# An antibody against the cysteine-bearing face of MKP1

A cysteine sits on a strand at the surface of MKP1, a protein-tyrosine-phosphatase from Arabidopsis thaliana. Together with nearby loops and lysine-bearing helices, it forms the site for the antibody Fv examined here. Nothing below comes from experimental measurement: structures and binding effects alike are computed.

Target sequence: ECSKVADHIYVGGDAVAKDKSILKNNGITHILNCVGFICPEYFKSDFCYRSLWLQDSPSEDITSILYDVFDYFEDVREQSGRIFVHCCQGVSRSTSLVIAYLMWREGQSFDDAFQYVKSARGIADPNMGFACQLLQCQKRVHA

Starting design: VH: EVQLVESGGGLVQPGRSLRLSCTASGFTFSRSWMDWVRQAPGKGLEWVAEIRNSKDSYATYYAESVKGRFTISRDDSKSIVYLQMNSLRTEDTALYYCARLFYNDWYMDVWGKGTTVTVSS VL: DIQMTQSPSSVSASVGDRVTITCRASQSVSSYLNWYQQKPGKAPKLLIYYASNLQSGVPSRFSGSGSGTDFTLTISSLQPEDFASYFCQQGYSTPLTFGGGTKVEME

Numbering runs sequentially along each chain, without an antibody scheme. Binder residues are marked heavy or light, and all others belong to the target.

At the start, heavy Trp33 and heavy Asp56 rest against the cysteine, Cys48. Heavy Arg52 hydrogen-bonds to the backbone of Ser45 and Phe47, while heavy Tyr103 lies against Thr29, His30 and Gln79. The light chain meets Lys20, Lys24, Asn25, Ser45 and Asp46.

## CDR-H3 and CDR-L2

Problem 1. Predict the direction in which heavy N104Y shifts affinity for the target.

Solution. Probably downward; predicted affinity likely drops. In CDR-H3, heavy Asn104 touches Thr29 and hydrogen-bonds to the Ser80 backbone. Tyrosine spreads over Thr29, Gln79, Ser80 and Gly81 and bonds to the Gln79 backbone instead. Meanwhile, heavy Tyr103 leaves Thr29 and Gln79 for Cys48, so the large new ring may be crowding its neighbour. The starting design stays.

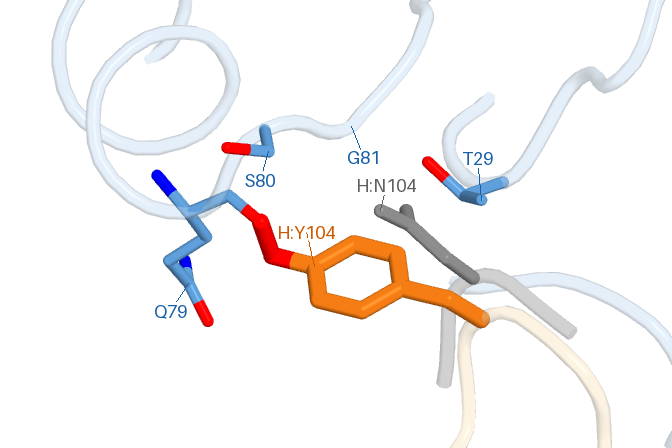
Heavy N104Y beside Thr29, Gln79, Ser80 and Gly81, with the old side chain gray, the new one orange and target residues blue. Each close-up shows one of several predicted models, with close polar atoms joined by dashes; only those that persist from model to model count as bonds in the text.

Problem 2. How would binding shift if the binder took on heavy D105E and light Y50R?

Solution. It is predicted to strengthen. Heavy position 105 has no steady contact with either acid in place. In CDR-L2, light Arg50 grazes Lys24 where tyrosine made no lasting contact, and the backbone of light Gly91 gains a hydrogen bond to that lysine. The benefit may be indirect, and neither change can be credited alone. Both carry forward.

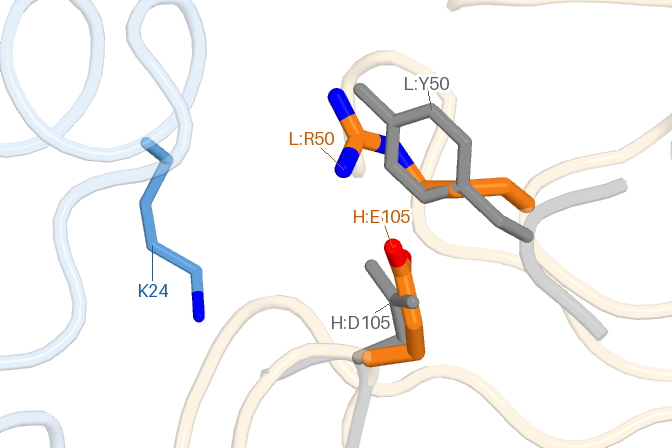
Light Y50R and heavy D105E, with target Lys24.

## CDR-L3 and the heavy loops

Problem 3. Could you check whether heavy W106M with light G91R/Y92K/S93D/T94S gives the target a stronger partner than the best design so far?

Solution. No, an equivalent one by prediction, though in a different pose. CDR-L3 gives up its hold on Lys20, Lys24, Ser45 and Asp46, and the packing of heavy Trp106 against Asp46 disappears. Instead, light Arg91 forms a salt bridge with Asp7 while sitting near the like-charged Lys4, and heavy Met106 brushes Asp7. The new arrangement offers no advantage and is dropped.

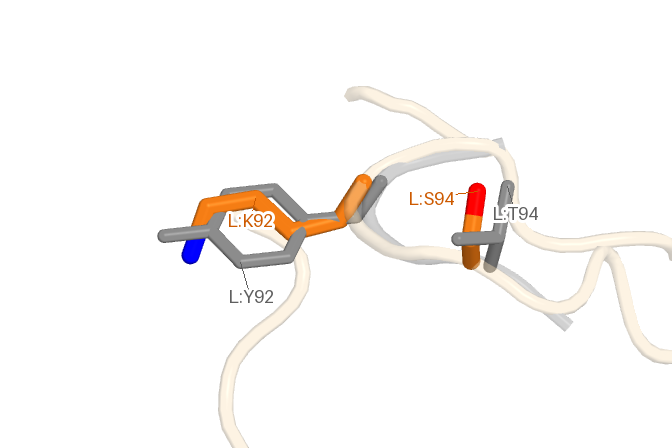
Light Y92K/T94S, with the old binder laid onto the new pose and no target residue near enough to draw.

Problem 4. With heavy R31K/R52L and light Y92K/S93E, is binding tightened or loosened?

Solution. Greatly loosened, by the look of the prediction, and no reliable pose emerges. Heavy Arg31 only skimmed Gln79, but the other residues had clear roles. Leucine cannot replace the hydrogen bonds from heavy Arg52 to the target backbone. Light Tyr92 lay against Lys20 and Lys24, where another lysine could be repelled, and light Ser93 bonded to Lys20. Any of these losses might be responsible, and none of the changes is kept.

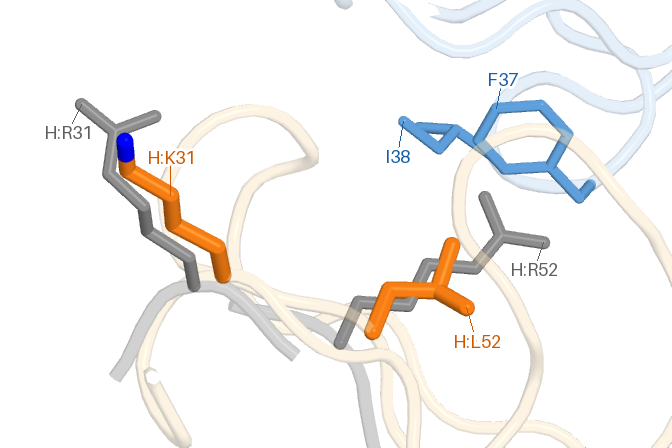
Heavy R31K/R52L near target Phe37 and Ile38, with the old binder laid onto the new pose.

Problem 5. Rate heavy R31G/S54K/D56E/A59Y with light R50Y: helps, hurts, or neutral?

Solution. Helps, as computed. In CDR-H2, heavy Ala59 had no steady contact, whereas tyrosine packs against Lys44 and hydrogen-bonds to it. Tyrosine suits lysine, offering a ring for the hydrocarbon stem and a hydroxyl for hydrogen bonding. This is a plausible source of the gain, though it is not isolated.

Heavy Glu56 keeps the Cys48 contact, and heavy position 54 remains without a partner. Heavy Gly31 and light Tyr50 give up glancing contacts, heavy Tyr103 trades Thr29 for Cys48, and light Tyr32 and light Gly91 lose hydrogen bonds to Lys24. All the changes carry forward, returning the light chain to its starting sequence.

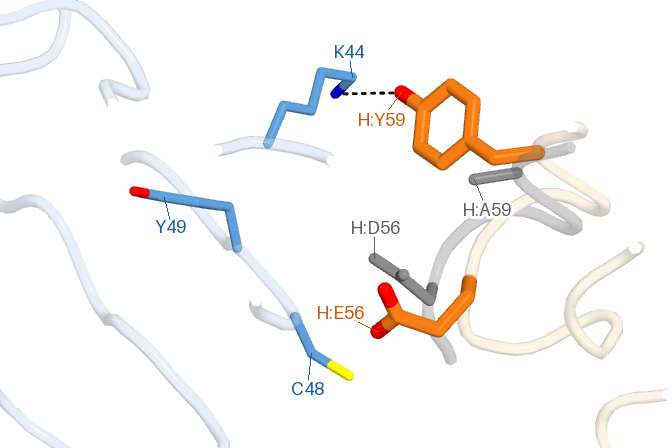
Heavy D56E/A59Y beside target Lys44, Cys48 and Tyr49.

## In and around CDR-H2 and CDR-H3

Problem 6. Predict the direction in which heavy N104H with light Y50W shifts affinity.

Solution. Neither direction; predicted affinity is about unchanged. Heavy Asn104 by now bonds to the backbone of both Gln79 and Ser80. Histidine keeps the Gln79 bond and the Thr29 contact but simply leans on Ser80. Light Trp50 just reaches Lys24. Small gains and losses elsewhere may cancel, and neither change is kept.

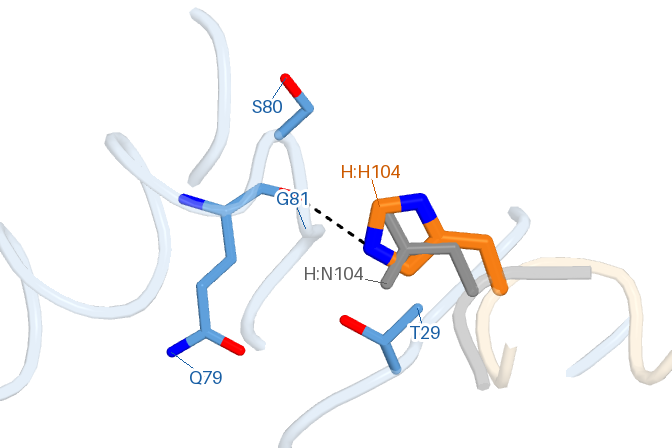
Heavy N104H beside target Thr29, Gln79, Ser80 and Gly81.

Problem 7. How would binding shift if the binder took on heavy S57Y/F102H/N104H?

Solution. It is not expected to shift. Unlike serine, heavy Tyr57 reaches the target's Arg50, with packing and a hydrogen bond, but heavy Tyr59 stops packing against Lys44. Heavy position 102 stays unengaged, and heavy His104 behaves as before. A new contact need not bring a net gain, and the best design so far stands.

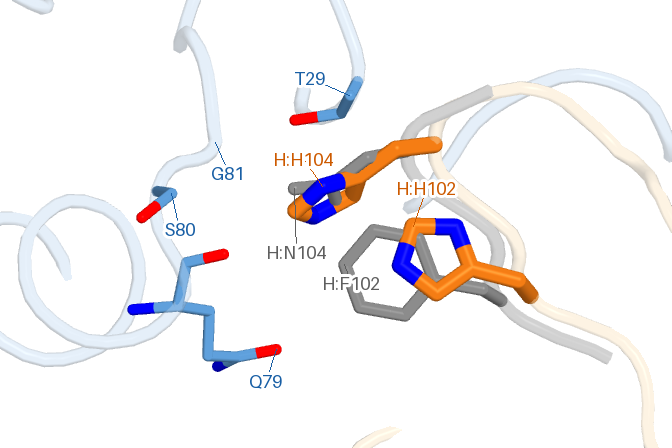
Heavy F102H/N104H, with target Thr29, Gln79, Ser80 and Gly81.

Problem 8. Could you check whether heavy K54S/E105Y gives the target a stronger partner?

Solution. No, a far weaker one in the prediction. Neither position touches the target steadily, before or after. Heavy Arg52 loses a bond to the Lys44 backbone and heavy Tyr103 shifts from Cys48 toward Thr29 and Gln79, but the contacts do not explain so large a drop. Loop shape or charge balance may be involved. Both changes are discarded.

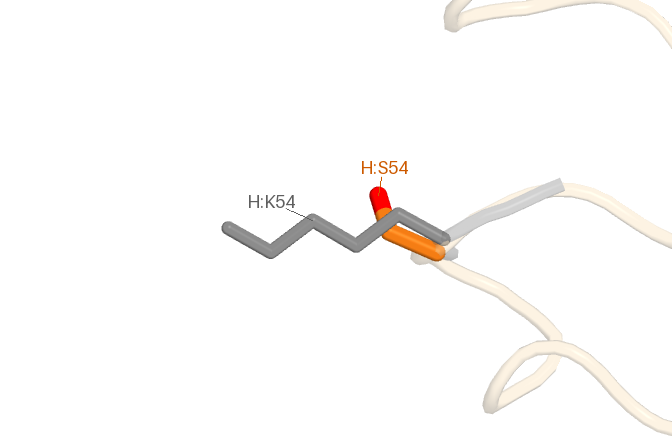
Heavy K54S, with no target residue near enough to draw.

Problem 9. With heavy S57Y/Y61W/E64D/N104H, is binding tightened or loosened?

Solution. Tightened, by the look of the model. The framework residue heavy Tyr61 touched only Ser45 at this stage, while the broader tryptophan covers Lys44 as well. Heavy Tyr57 brushes the target's Arg50, heavy position 64 remains out of contact, and heavy His104 sits as before. Light Tyr32 regains its bond to the Lys24 backbone.

Heavy S57Y/N104H also appears in the neutral step 7, which points toward the tryptophan, although its effect cannot be separated from that of heavy E64D. All four changes carry forward.

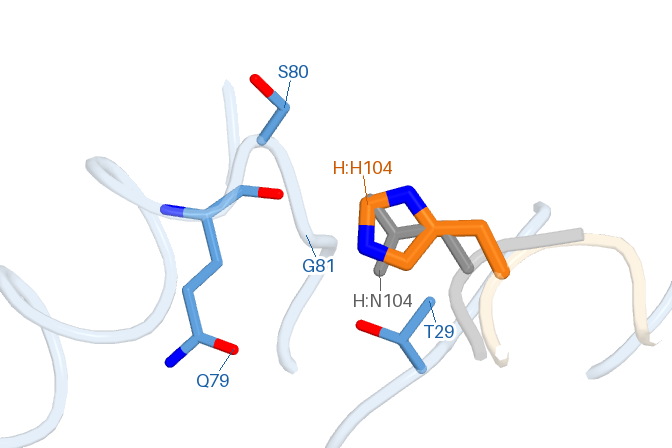
Heavy N104H next to target Thr29, Gln79, Ser80 and Gly81.

## The light loops and the Cys48 patch

Problem 10. Rate heavy M108F with light S28D/S30T: helps, hurts, or neutral?

Solution. Neutral, as computed. In CDR-L1, light Ser30 hydrogen-bonds to Asn25, whereas threonine, with its extra methyl, packs against it. Light Tyr92 adds packing against Ser21, and the other changed positions stay unengaged. The exchange seems even and is not adopted.

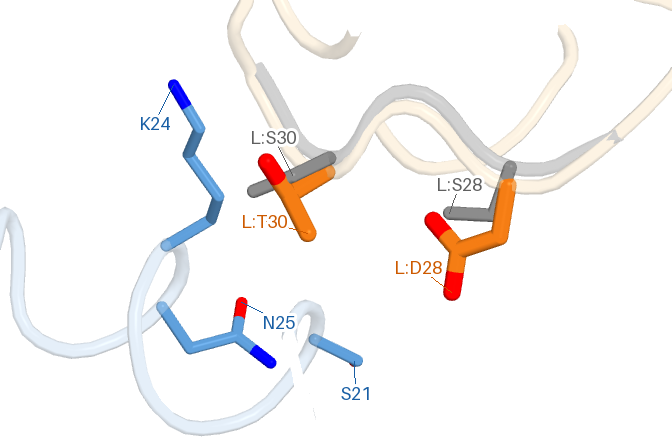
Light S28D/S30T, with target Ser21, Lys24 and Asn25.

Problem 11. Predict the direction in which light N53E shifts affinity.

Solution. Neither direction; modelled affinity holds about level. Neither asparagine nor glutamate finds a steady partner from this CDR-L2 position. Elsewhere, heavy Lys55 adds packing against Asp75 without evident benefit. The change is set aside.

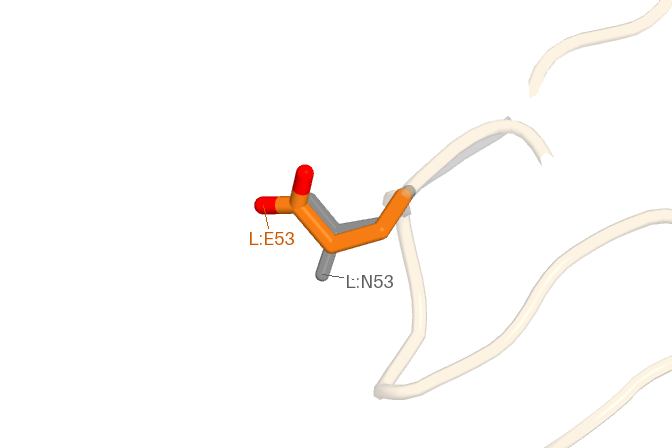
Light N53E, with no target residue near enough to draw.

Problem 12. How would binding shift if the binder took on light S28D/N53E?

Solution. It is predicted to stay much the same. Both positions lack steady contacts before and after. Acids might seem apt for a chain facing target lysines, but these apparently sit too far away to matter. Neither is kept.

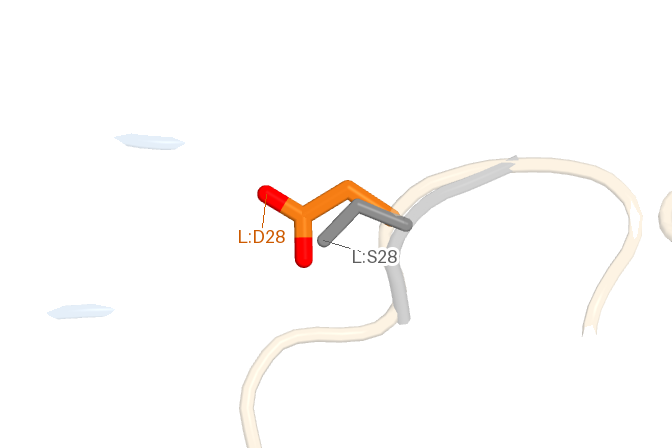
Light S28D, with no target residue within drawing range.

Problem 13. Could you check whether heavy E56F/Y103Q with light G91D gives the target a stronger partner?

Solution. No, a much weaker one by prediction, with no trustworthy pose. Heavy Tyr103 spanned Thr29, His30 and Cys48 and bonded to Gln79, a surface that glutamine is unlikely to cover. Heavy Glu56 lay against Cys48, and light Gly91 grazed Lys24, so added bulk at either could also interfere. The step cannot separate these causes, and the changes are dropped.

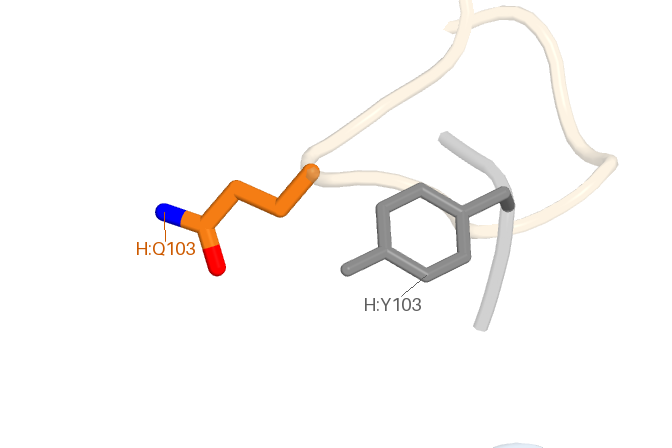
Heavy Y103Q, with the old binder laid onto the new pose and no target residue near enough to draw.

Problem 14. With light S93M, is binding tightened or loosened?

Solution. Sharply loosened in the model, which cannot place the binder with confidence. Light Ser93 hydrogen-bonded to Lys20, and methionine removes the hydroxyl while adding hydrophobic bulk. This pose seems to need a small polar residue here, consistent with steps 3 and 4, where replacing the serine also accompanies loss of the original pose. Serine stays.

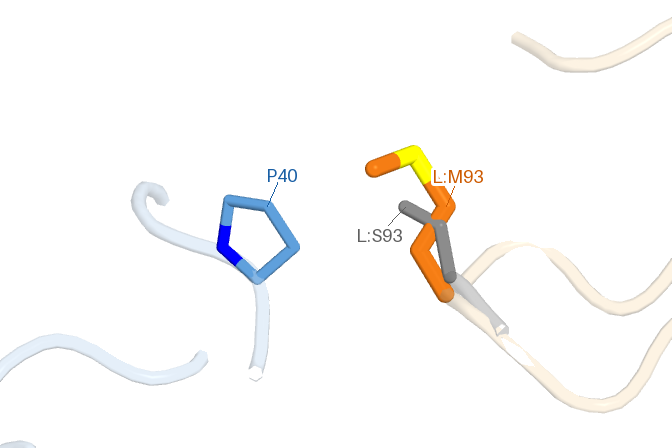
Light S93M near target Pro40, with the old binder laid onto the new pose.

## The whole interface

The overall best design comes from step 9 and is predicted to bind far better than the start. It carries heavy R31G/S54K/D56E/S57Y/A59Y/Y61W/E64D/N104H/D105E with the original light chain.

Final design: VH: EVQLVESGGGLVQPGRSLRLSCTASGFTFSGSWMDWVRQAPGKGLEWVAEIRNKKEYYYTWYADSVKGRFTISRDDSKSIVYLQMNSLRTEDTALYYCARLFYHEWYMDVWGKGTTVTVSS VL: DIQMTQSPSSVSASVGDRVTITCRASQSVSSYLNWYQQKPGKAPKLLIYYASNLQSGVPSRFSGSGSGTDFTLTISSLQPEDFASYFCQQGYSTPLTFGGGTKVEME

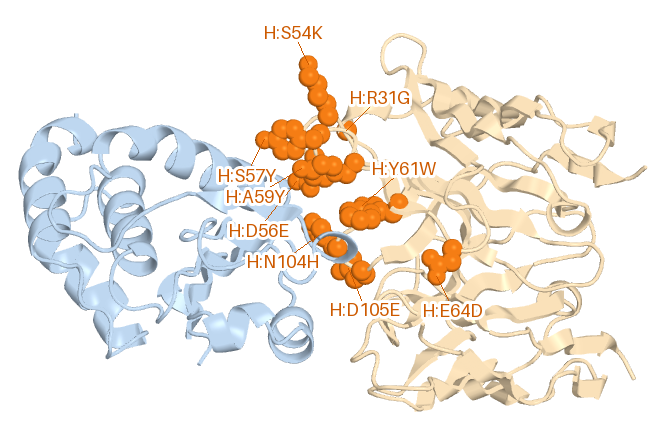
The final complex, with the target pale blue, the binder pale orange and side chains that differ from the start as orange spheres.

The predictions favor aromatic surfaces across this site: heavy Trp33 and heavy Tyr103 around Cys48, heavy Tyr59 and heavy Trp61 along Lys44, heavy Trp106 on Asp46, and light Tyr32 and light Tyr92 against Lys24. Polar anchors complete the interface. Heavy Arg52 bonds to the target backbone, heavy Lys55 pairs with Asp75, and the small hydroxyl residues light Ser93 and light Thr94 meet Lys20 and Asp46, respectively.

Heavy position 104 accepts asparagine or histidine, but tyrosine probably less well. The predictions argue against methionine at light position 93, against combinations that remove heavy Arg52 or heavy Tyr103, and against heavy K54S/E105Y, even though that pair makes no steady contact. Extra acids on the light chain's rim bring no predicted gain.